Client: The target is a CdiI immunity protein domain-containing protein from Pseudomonas: MNKDYPKLQQFLSGYFNQDWVDEYSNADEVIANYLSEAPAETIELTKLELAKLIFANLPEPQLQNLLFLEIGCGYYYPHKWPSGTLWLNHIFRKLDKHSPNITK

The starting nanobody, numbered sequentially along its chain, is: DVQLQESGGGLVQAGGSLRLSCAASGSGAFDYAAGWWRQAPGKEREFVARIDSGGNTKLADSVKGRFTISIDSAENTLALQMNRLKPEDTAVYYCFAFIDIFYWGQGTQVTVSS

Structure prediction before any mutation:
Amino acid sequence: MNKDYPKLQQFLSGYFNQDWVDEYSNADEVIANYLSEAPAETIELTKLELAKLIFANLPEPQLQNLLFLEIGCGYYYPHKWPSGTLWLNHIFRKLDKHSPNITK
Amino acid sequence: DVQLQESGGGLVQAGGSLRLSCAASGSGAFDYAAGWWRQAPGKEREFVARIDSGGNTKLADSVKGRFTISIDSAENTLALQMNRLKPEDTAVYYCFAFIDIFYWGQGTQVTVSS
């Protein structure tokens, strides 16, 4: 469905599905499980798509429409994050194992 | 707070070379993930190159063998050496640094003429 962010969509809609709270205590556990399961090449593609989306600098309403309606992310990030862009940056940091501030 | 400024863009003949630089406010801005994206007229932004803190690099397939990314720690600059330039390399080039969030430069125009 989403031609611009297919790997990001697979991650967000698959791991943050409608029942994710039954299996995970918080969103960071979902991200950690994705990191443990997904192939390294898939993670790298997801990171590039995250950077592309962040660089697009969409206004918050448009970003929410993309993430919740088009991509189908089941995590309501506004509950804990001031913006989708800040949450996406957080995800990137978690996925980027080689950054000194992010990985060590 | 981190500010990034690109330089070194311009007009060059096909087959020629350019070296882009990205200066950062504050030391250590390039100690983490850093790199370059570009956007050609009418096209989506595309990844060009990145370098991590360990010196590992990743380049887009379209530029492998022609472009080299590097960091000059003494001058606190990120560089992109672009060789054997082609008209399809024409774009605005943006540097980035990822520390806790992405920081982007304002972009520098590269135009490759036949």
């Amino acid at each position: 469905m989403n031609k611009d962010y297919p790997k990001l969509q697979q991650f967000l809609s698959g791991y943050f599905n409608q029942d994710w709270v039954d299996e995970y205590s918080n969103a960071d556990e979902v991200i950690a499980n994705y990191l443990s399961e997904a192939p390294a090449e898939t993670i790298e593609l997801t990171k590039l798509e995250l950077a592309k989306l962040i660089f697009a600098n969409l206004p918050e309403p448009q970003l929410q429409n993309l993430l919740f309606l088009e991509i189908g992310c089941g995590y309501y990030y506004p509950h804990k994050w001031p913006s989708g862009t800040l949450w996406l940056n957080h995800i990137f940091r978690k996925l980027d194992k080689h950054s000194p501030n992010i990985t060590k | 707070d981190v500010q990034l400024q690109e330089s070194g863009g311009g007009l060059v003949q096909a087959g020629g070379s350019l070296r882009l630089s990205c200066a950062a406010s504050g030391s250590g801005a390039f100690d983490y993930a850093a790199g370059w994206w570009r956007q050609a007229p009418g096209k989506e932004r595309e990844f060009v190159a990145r370098i991590d803190s360990g010196g590992n690099t990743k380049l887009a397939d379209s530029v492998k063998g022609r472009f080299t990314i590097s960091i000059d720690s003494a001058e606190n600059t990120l560089a992109l050496q672009m060789n054997r330039l082609k008209p399809e390399d024409t774009a605005v080039y943006y540097c980035f640094a990822f520390i806790d969030i992405f920081y982007w430069g304002q972009g520098t125009q590269v135009t490759v003429s036949s």

Where does it sit?

Consultant: Across two helical stretches of the target, E44 to A56 and N89 to K97, and the loop beyond. The nanobody's framework covers target L48, A51, K52 and F55, while its CDR3 reaches I54, N89, F92 and R93. All structures and binding effects here are computed, not measured, and may be mistaken.

Client: Assume the first step introduces I101T. Is binding predicted to drop?

Consultant: Yes, it's predicted to drop. I101, in CDR3, rests against target N89. Threonine is smaller and more polar, so it may cover that spot less well, though the variant has no reliable pose to confirm this.

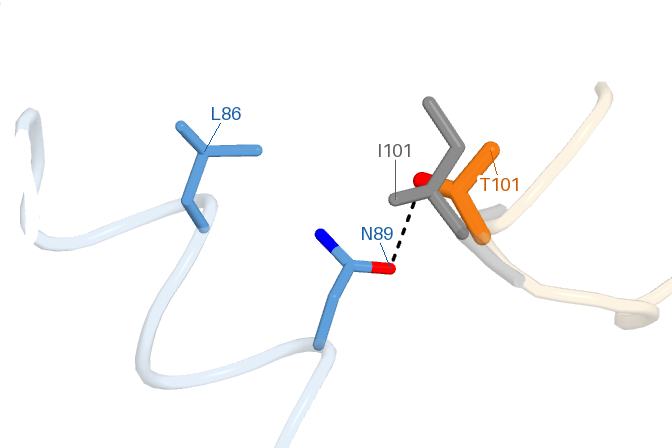
I101T near target L86 and N89, with the old side chain gray, the new one orange and target residues blue. Here and below, any dashes link polar atoms that lie close in one sampled model; the text follows the consensus of the predictions, so the two can differ.

Client: Is the interaction likely to be reinforced by D31Y/F98Y/F102M?

Consultant: No, likely badly undermined. D31 in CDR1 has no steady partner, but CDR3's F98 lies against target F92 and R93, and F102 against A51, I54 and F92. Altering both rings plausibly spoils that fit, though the placement is too uncertain to tell.

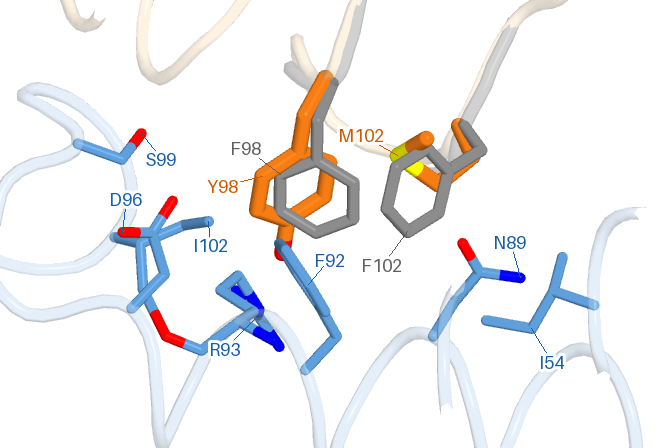
F98Y and F102M overlaid on the baseline pose, near target I54, F92 and R93.

Client: With D31L/F98D, would the binder hold on more firmly?

Consultant: No, far less firmly, the prediction says, and no dependable pose emerges. Aspartate puts a small charged group where a ring meets target F92, probably a poor trade, but D31L could contribute too.

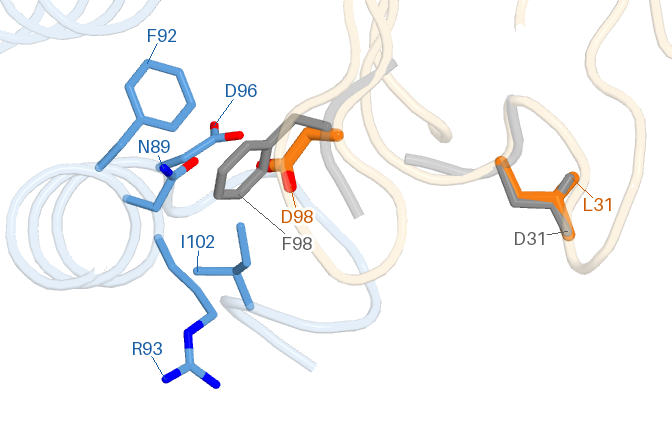
D31L and F98D overlaid on the baseline pose, near target F92, R93 and D96.

Client: Would D52R/G55N/F98Y be preferred over the baseline?

Consultant: No, the baseline is predicted to bind better. In CDR2, D52 touches target H98, while G55 has no steady contact. Tyrosine keeps the ring at binder position 98 but adds a hydroxyl. With the pose unresolved, I can't single out a cause.

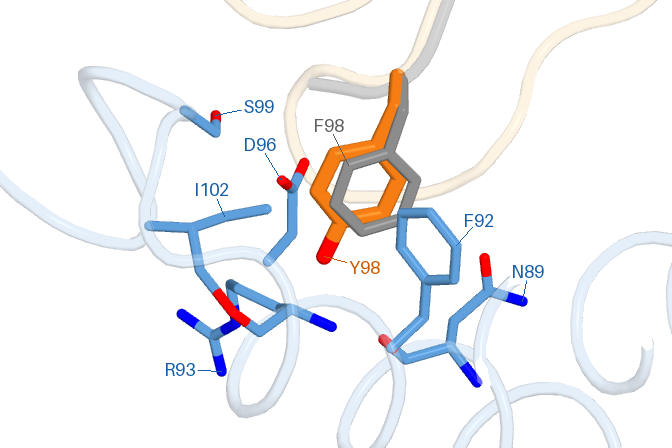
F98Y overlaid on the baseline pose, near target F92, R93 and D96.

Client: If we introduce D31Y/Y32L/D100Y, should we expect improvement?

Consultant: No, expect a steep decline. CDR1's Y32 lies against target P100, and CDR3's D100 only grazes N89. Rings stack well on proline, so losing that tyrosine may matter, as may the added bulk elsewhere. The variant can't be placed reliably.

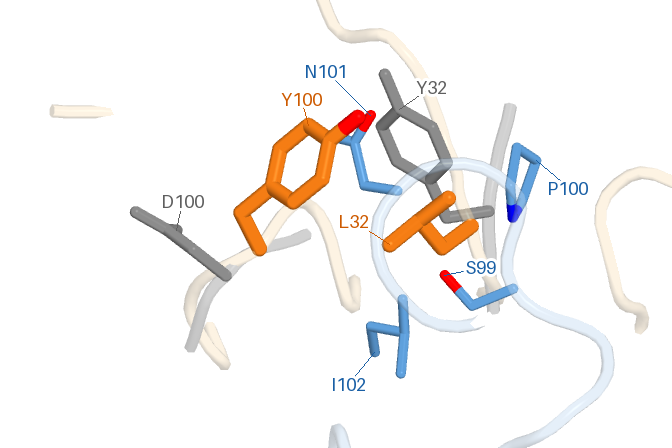
Y32L and D100Y overlaid on the baseline pose, near target P100, N101 and I102.

Client: Assume Y32R/D52G/S53L goes in. Is binding predicted to drop?

Consultant: Yes, it's predicted to drop sharply, with no clear pose. The edits remove the ring beside target P100 and the side chain touching H98, and enlarge CDR2's S53, which only brushes H98. Any of these could unsettle the fit along that loop.

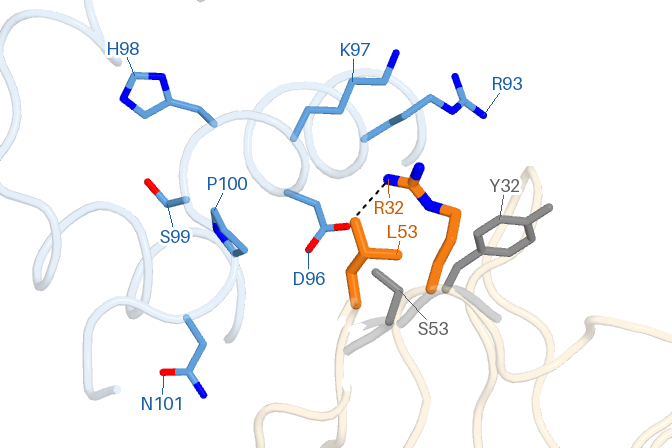
Y32R and S53L near target D96, H98 and P100.

Client: Is D52G/F98W/D100T likely to reinforce the interaction?

Consultant: No, it's likely undermined. Tryptophan may be too bulky for F98's place against target F92 and R93, but two aspartates go as well, and the new contacts are uncertain. The starting design remains the baseline.

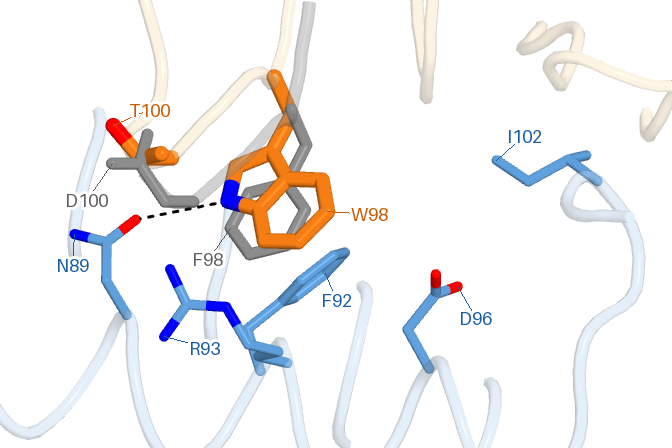
F98W and D100T near target N89, F92 and R93.

Client: Would the binder grip more firmly with D52R/N56S/I99F?

Consultant: Yes, more firmly in the prediction, so this becomes the baseline. In place of D52's contact with target H98, R52 makes a salt bridge to D96 and a hydrogen bond to N101. CDR2's S56 newly grazes N101, while position 99 in CDR3 still has no steady partner.

The pose also shifts: binder Y32 hydrogen-bonds to target D96, W37 gains contact with L48, and R50 moves away from the target's similarly charged K47. The new charge pair may help, but the credit belongs to the whole set.

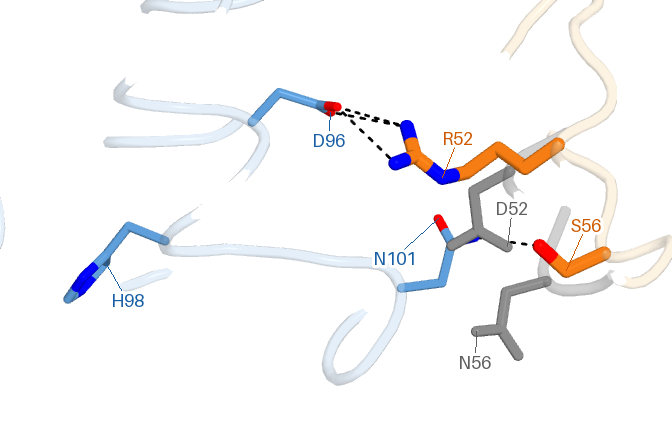
D52R and N56S near target D96, H98 and N101.

Client: Would K58Y/F102W be preferred for engaging the target?

Consultant: No, the baseline is predicted to bind far better. CDR2's K58 only skims target E44 and K104, whereas F102 nestles among A51, I54 and F92, its backbone hydrogen-bonded to N89. A larger ring may crowd that space, though no trustworthy pose shows it.

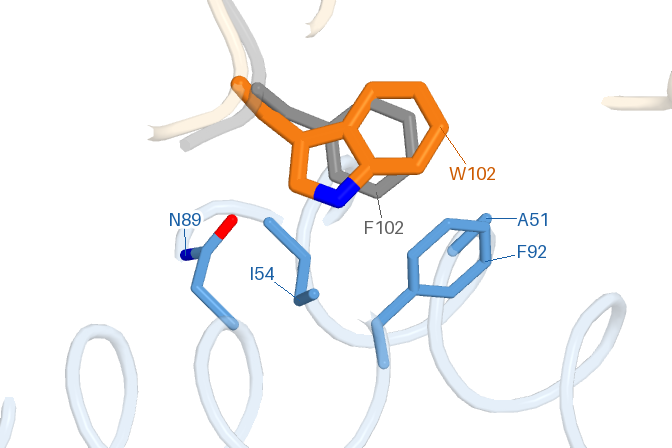
F102W overlaid on the baseline pose, near target A51, I54, N89 and F92.

Client: Should we expect R52D/S53N to improve the binder?

Consultant: Yes, improvement is expected, and both edits carry forward. Position 52 gives up its bonds to target D96 and N101 and rests against I102, while N53 has no steady contact. Binder R50 takes over the salt bridge to D96, though it is near K47 again. Perhaps either arginine can serve that aspartate, but the contacts don't clearly explain the gain.

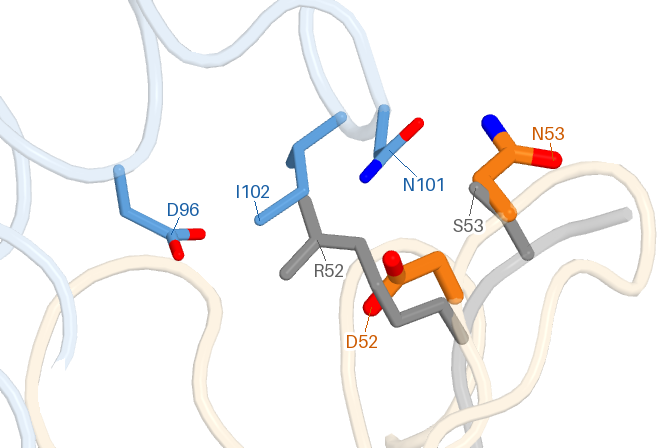
R52D and S53N near target D96, N101 and I102.

Client: Assume we add Y32D/F102S. Is binding predicted to fall?

Consultant: Yes, it's predicted to fall a long way, leaving the pose in doubt. Y32 hydrogen-bonds to target D96, which an aspartate would tend to repel. Serine would leave the nonpolar space at A51, I54 and F92 largely empty. Either could be costly.

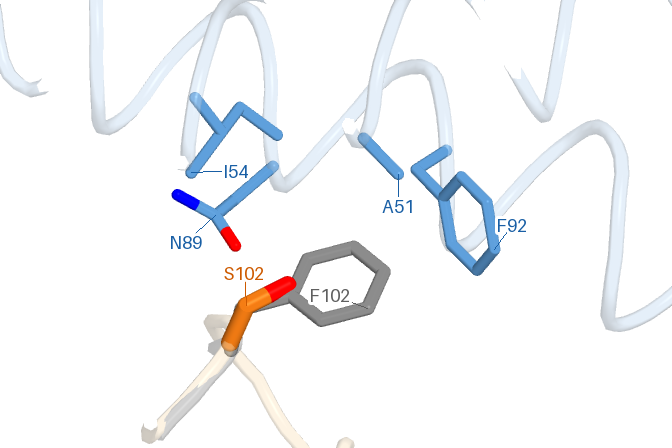
F102S overlaid on the baseline pose, near target A51, I54, N89 and F92.

Client: Is the interaction likely to be reinforced by K58N?

Consultant: Yes, likely reinforced, and it joins the baseline. K58 has a salt bridge to target E44 at this point, while asparagine merely brushes I102. However, binder R50 gains a hydrogen bond to the backbone of target P100. A shorter, neutral neighbor may let R50 settle better, so a lost salt bridge needn't mean a loss overall.

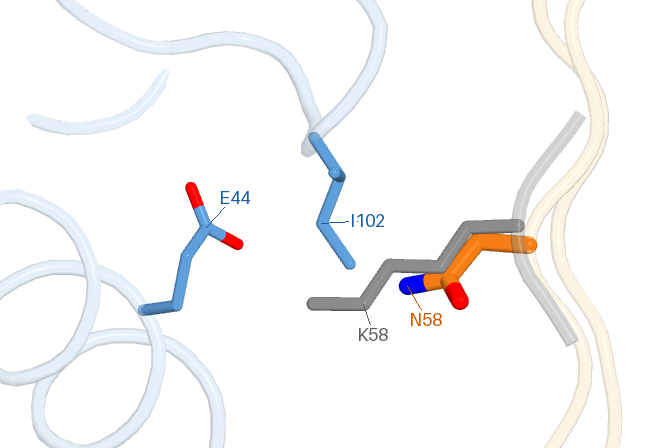
K58N near target E44 and I102.

Client: Would D52H/I101Y give a firmer hold?

Consultant: No, a much looser one is predicted, without a convincing pose. D52 now only grazes target N101, while I101 still rests against N89. Since threonine alone also fares worse there, isoleucine's size and shape may suit that spot, although histidine could share the blame.

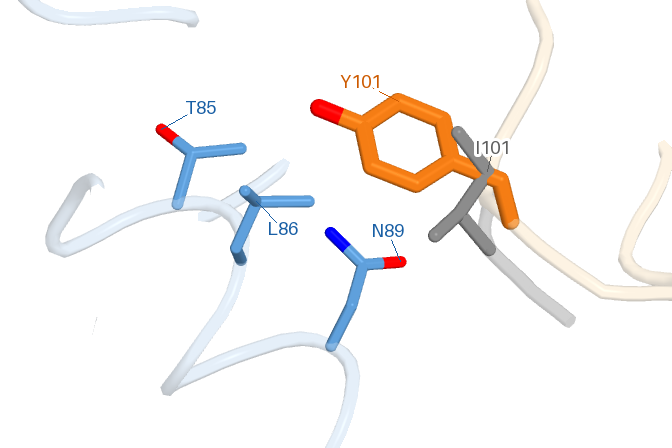
I101Y near target T85, L86 and N89.

Client: Would D52R/F99R/I101L be preferred over the baseline?

Consultant: No, the baseline is predicted to bind much better. F99 brushes target R93, so arginine there could meet repulsion, and leucine changes the shape presented to N89. With no settled pose, I can't tell whether R52 reaches D96.

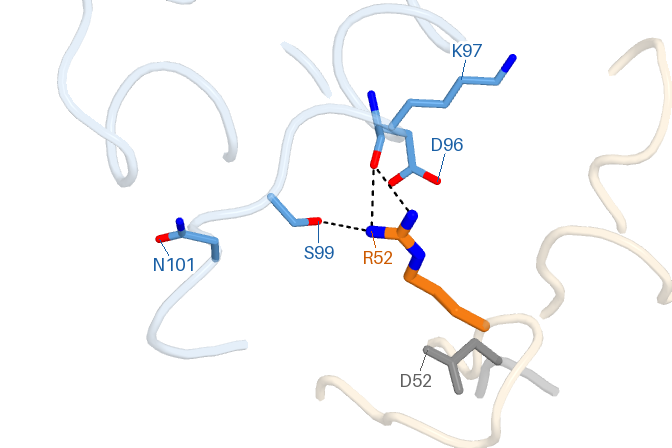
D52R near target D96, K97 and N101.

Client: If we introduce R50Y/S56G/N58F, should we expect a better binder?

Consultant: No, expect a large decline, with the placement unclear. S56 and N58 make only glancing contacts, but CDR2's R50 bonds to target D96 and the P100 backbone. Tyrosine can't replace that salt bridge, which may outweigh any relief from repulsion by K47.

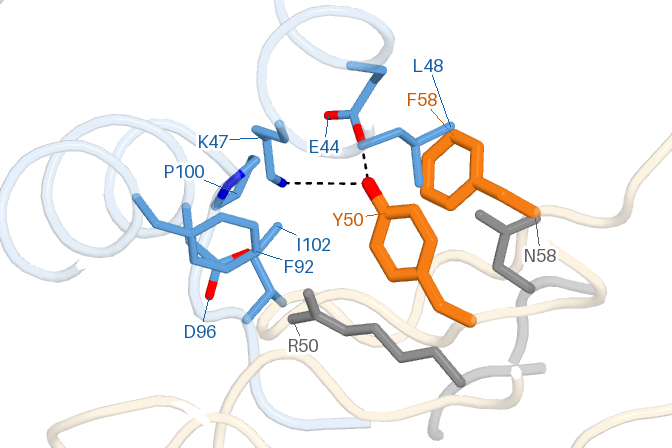
R50Y and N58F near target E44, K47, D96 and P100.

Client: Assume A33L/D52R/F99P is introduced. Is binding predicted to drop?

Consultant: No, it's predicted to rise, and the edits are kept. In CDR1, A33 has no steady contact, but leucine reaches target F92. R52 goes from aspartate's faint touch on N101 to taking over R50's bonds with D96 and the P100 backbone, freeing R50 to pair with target E44. Proline at 99 has no steady partner.

Both arginines lie near target K47, but each now has an acidic partner. That and the added nonpolar contact plausibly explain the gain, though no edit is isolated.

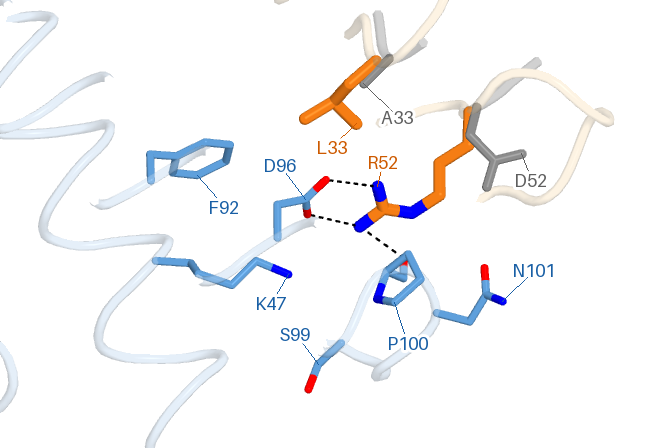
A33L and D52R near target K47, F92, D96 and P100.

Client: Which design comes out best overall?

Consultant: This one, which has a confidently modelled interface and is predicted to bind far better than the start. It carries A33L/D52R/S53N/N56S/K58N/I99P: DVQLQESGGGLVQAGGSLRLSCAASGSGAFDYLAGWWRQAPGKEREFVARIRNGGSTNLADSVKGRFTISIDSAENTLALQMNRLKPEDTAVYYCFAFPDIFYWGQGTQVTVSS

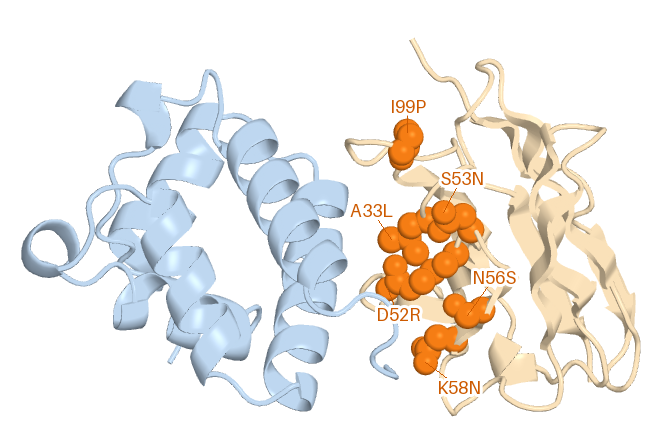
The final complex, with the target pale blue, the binder pale orange and side chains differing from the start as orange spheres.

Client: So what does this target want from a binder?

Consultant: The predictions favor a nonpolar core with paired charges beside it. Binder F98, F102 and L33 surround target F92, and I101 rests on N89. Framework W37, R45, F47, Y94 and W104 cover the patch from target L48 to F55, and binder E44 pairs with target K52, though no step varies these.

On the polar side, they favor Y32 hydrogen-bonding to target D96 and an arginine paired with that aspartate. The best design uses R52 for this and R50 for target E44, but R52 appears in both gains and losses, so its value seems to depend on its surroundings. At binder position 58, neutral asparagine is favored over lysine.

They argue against replacing Y32, F98, I101 or F102, even with similar side chains, and against giving up R50. Every variant that does so is predicted to bind worse, although only I101 is changed on its own.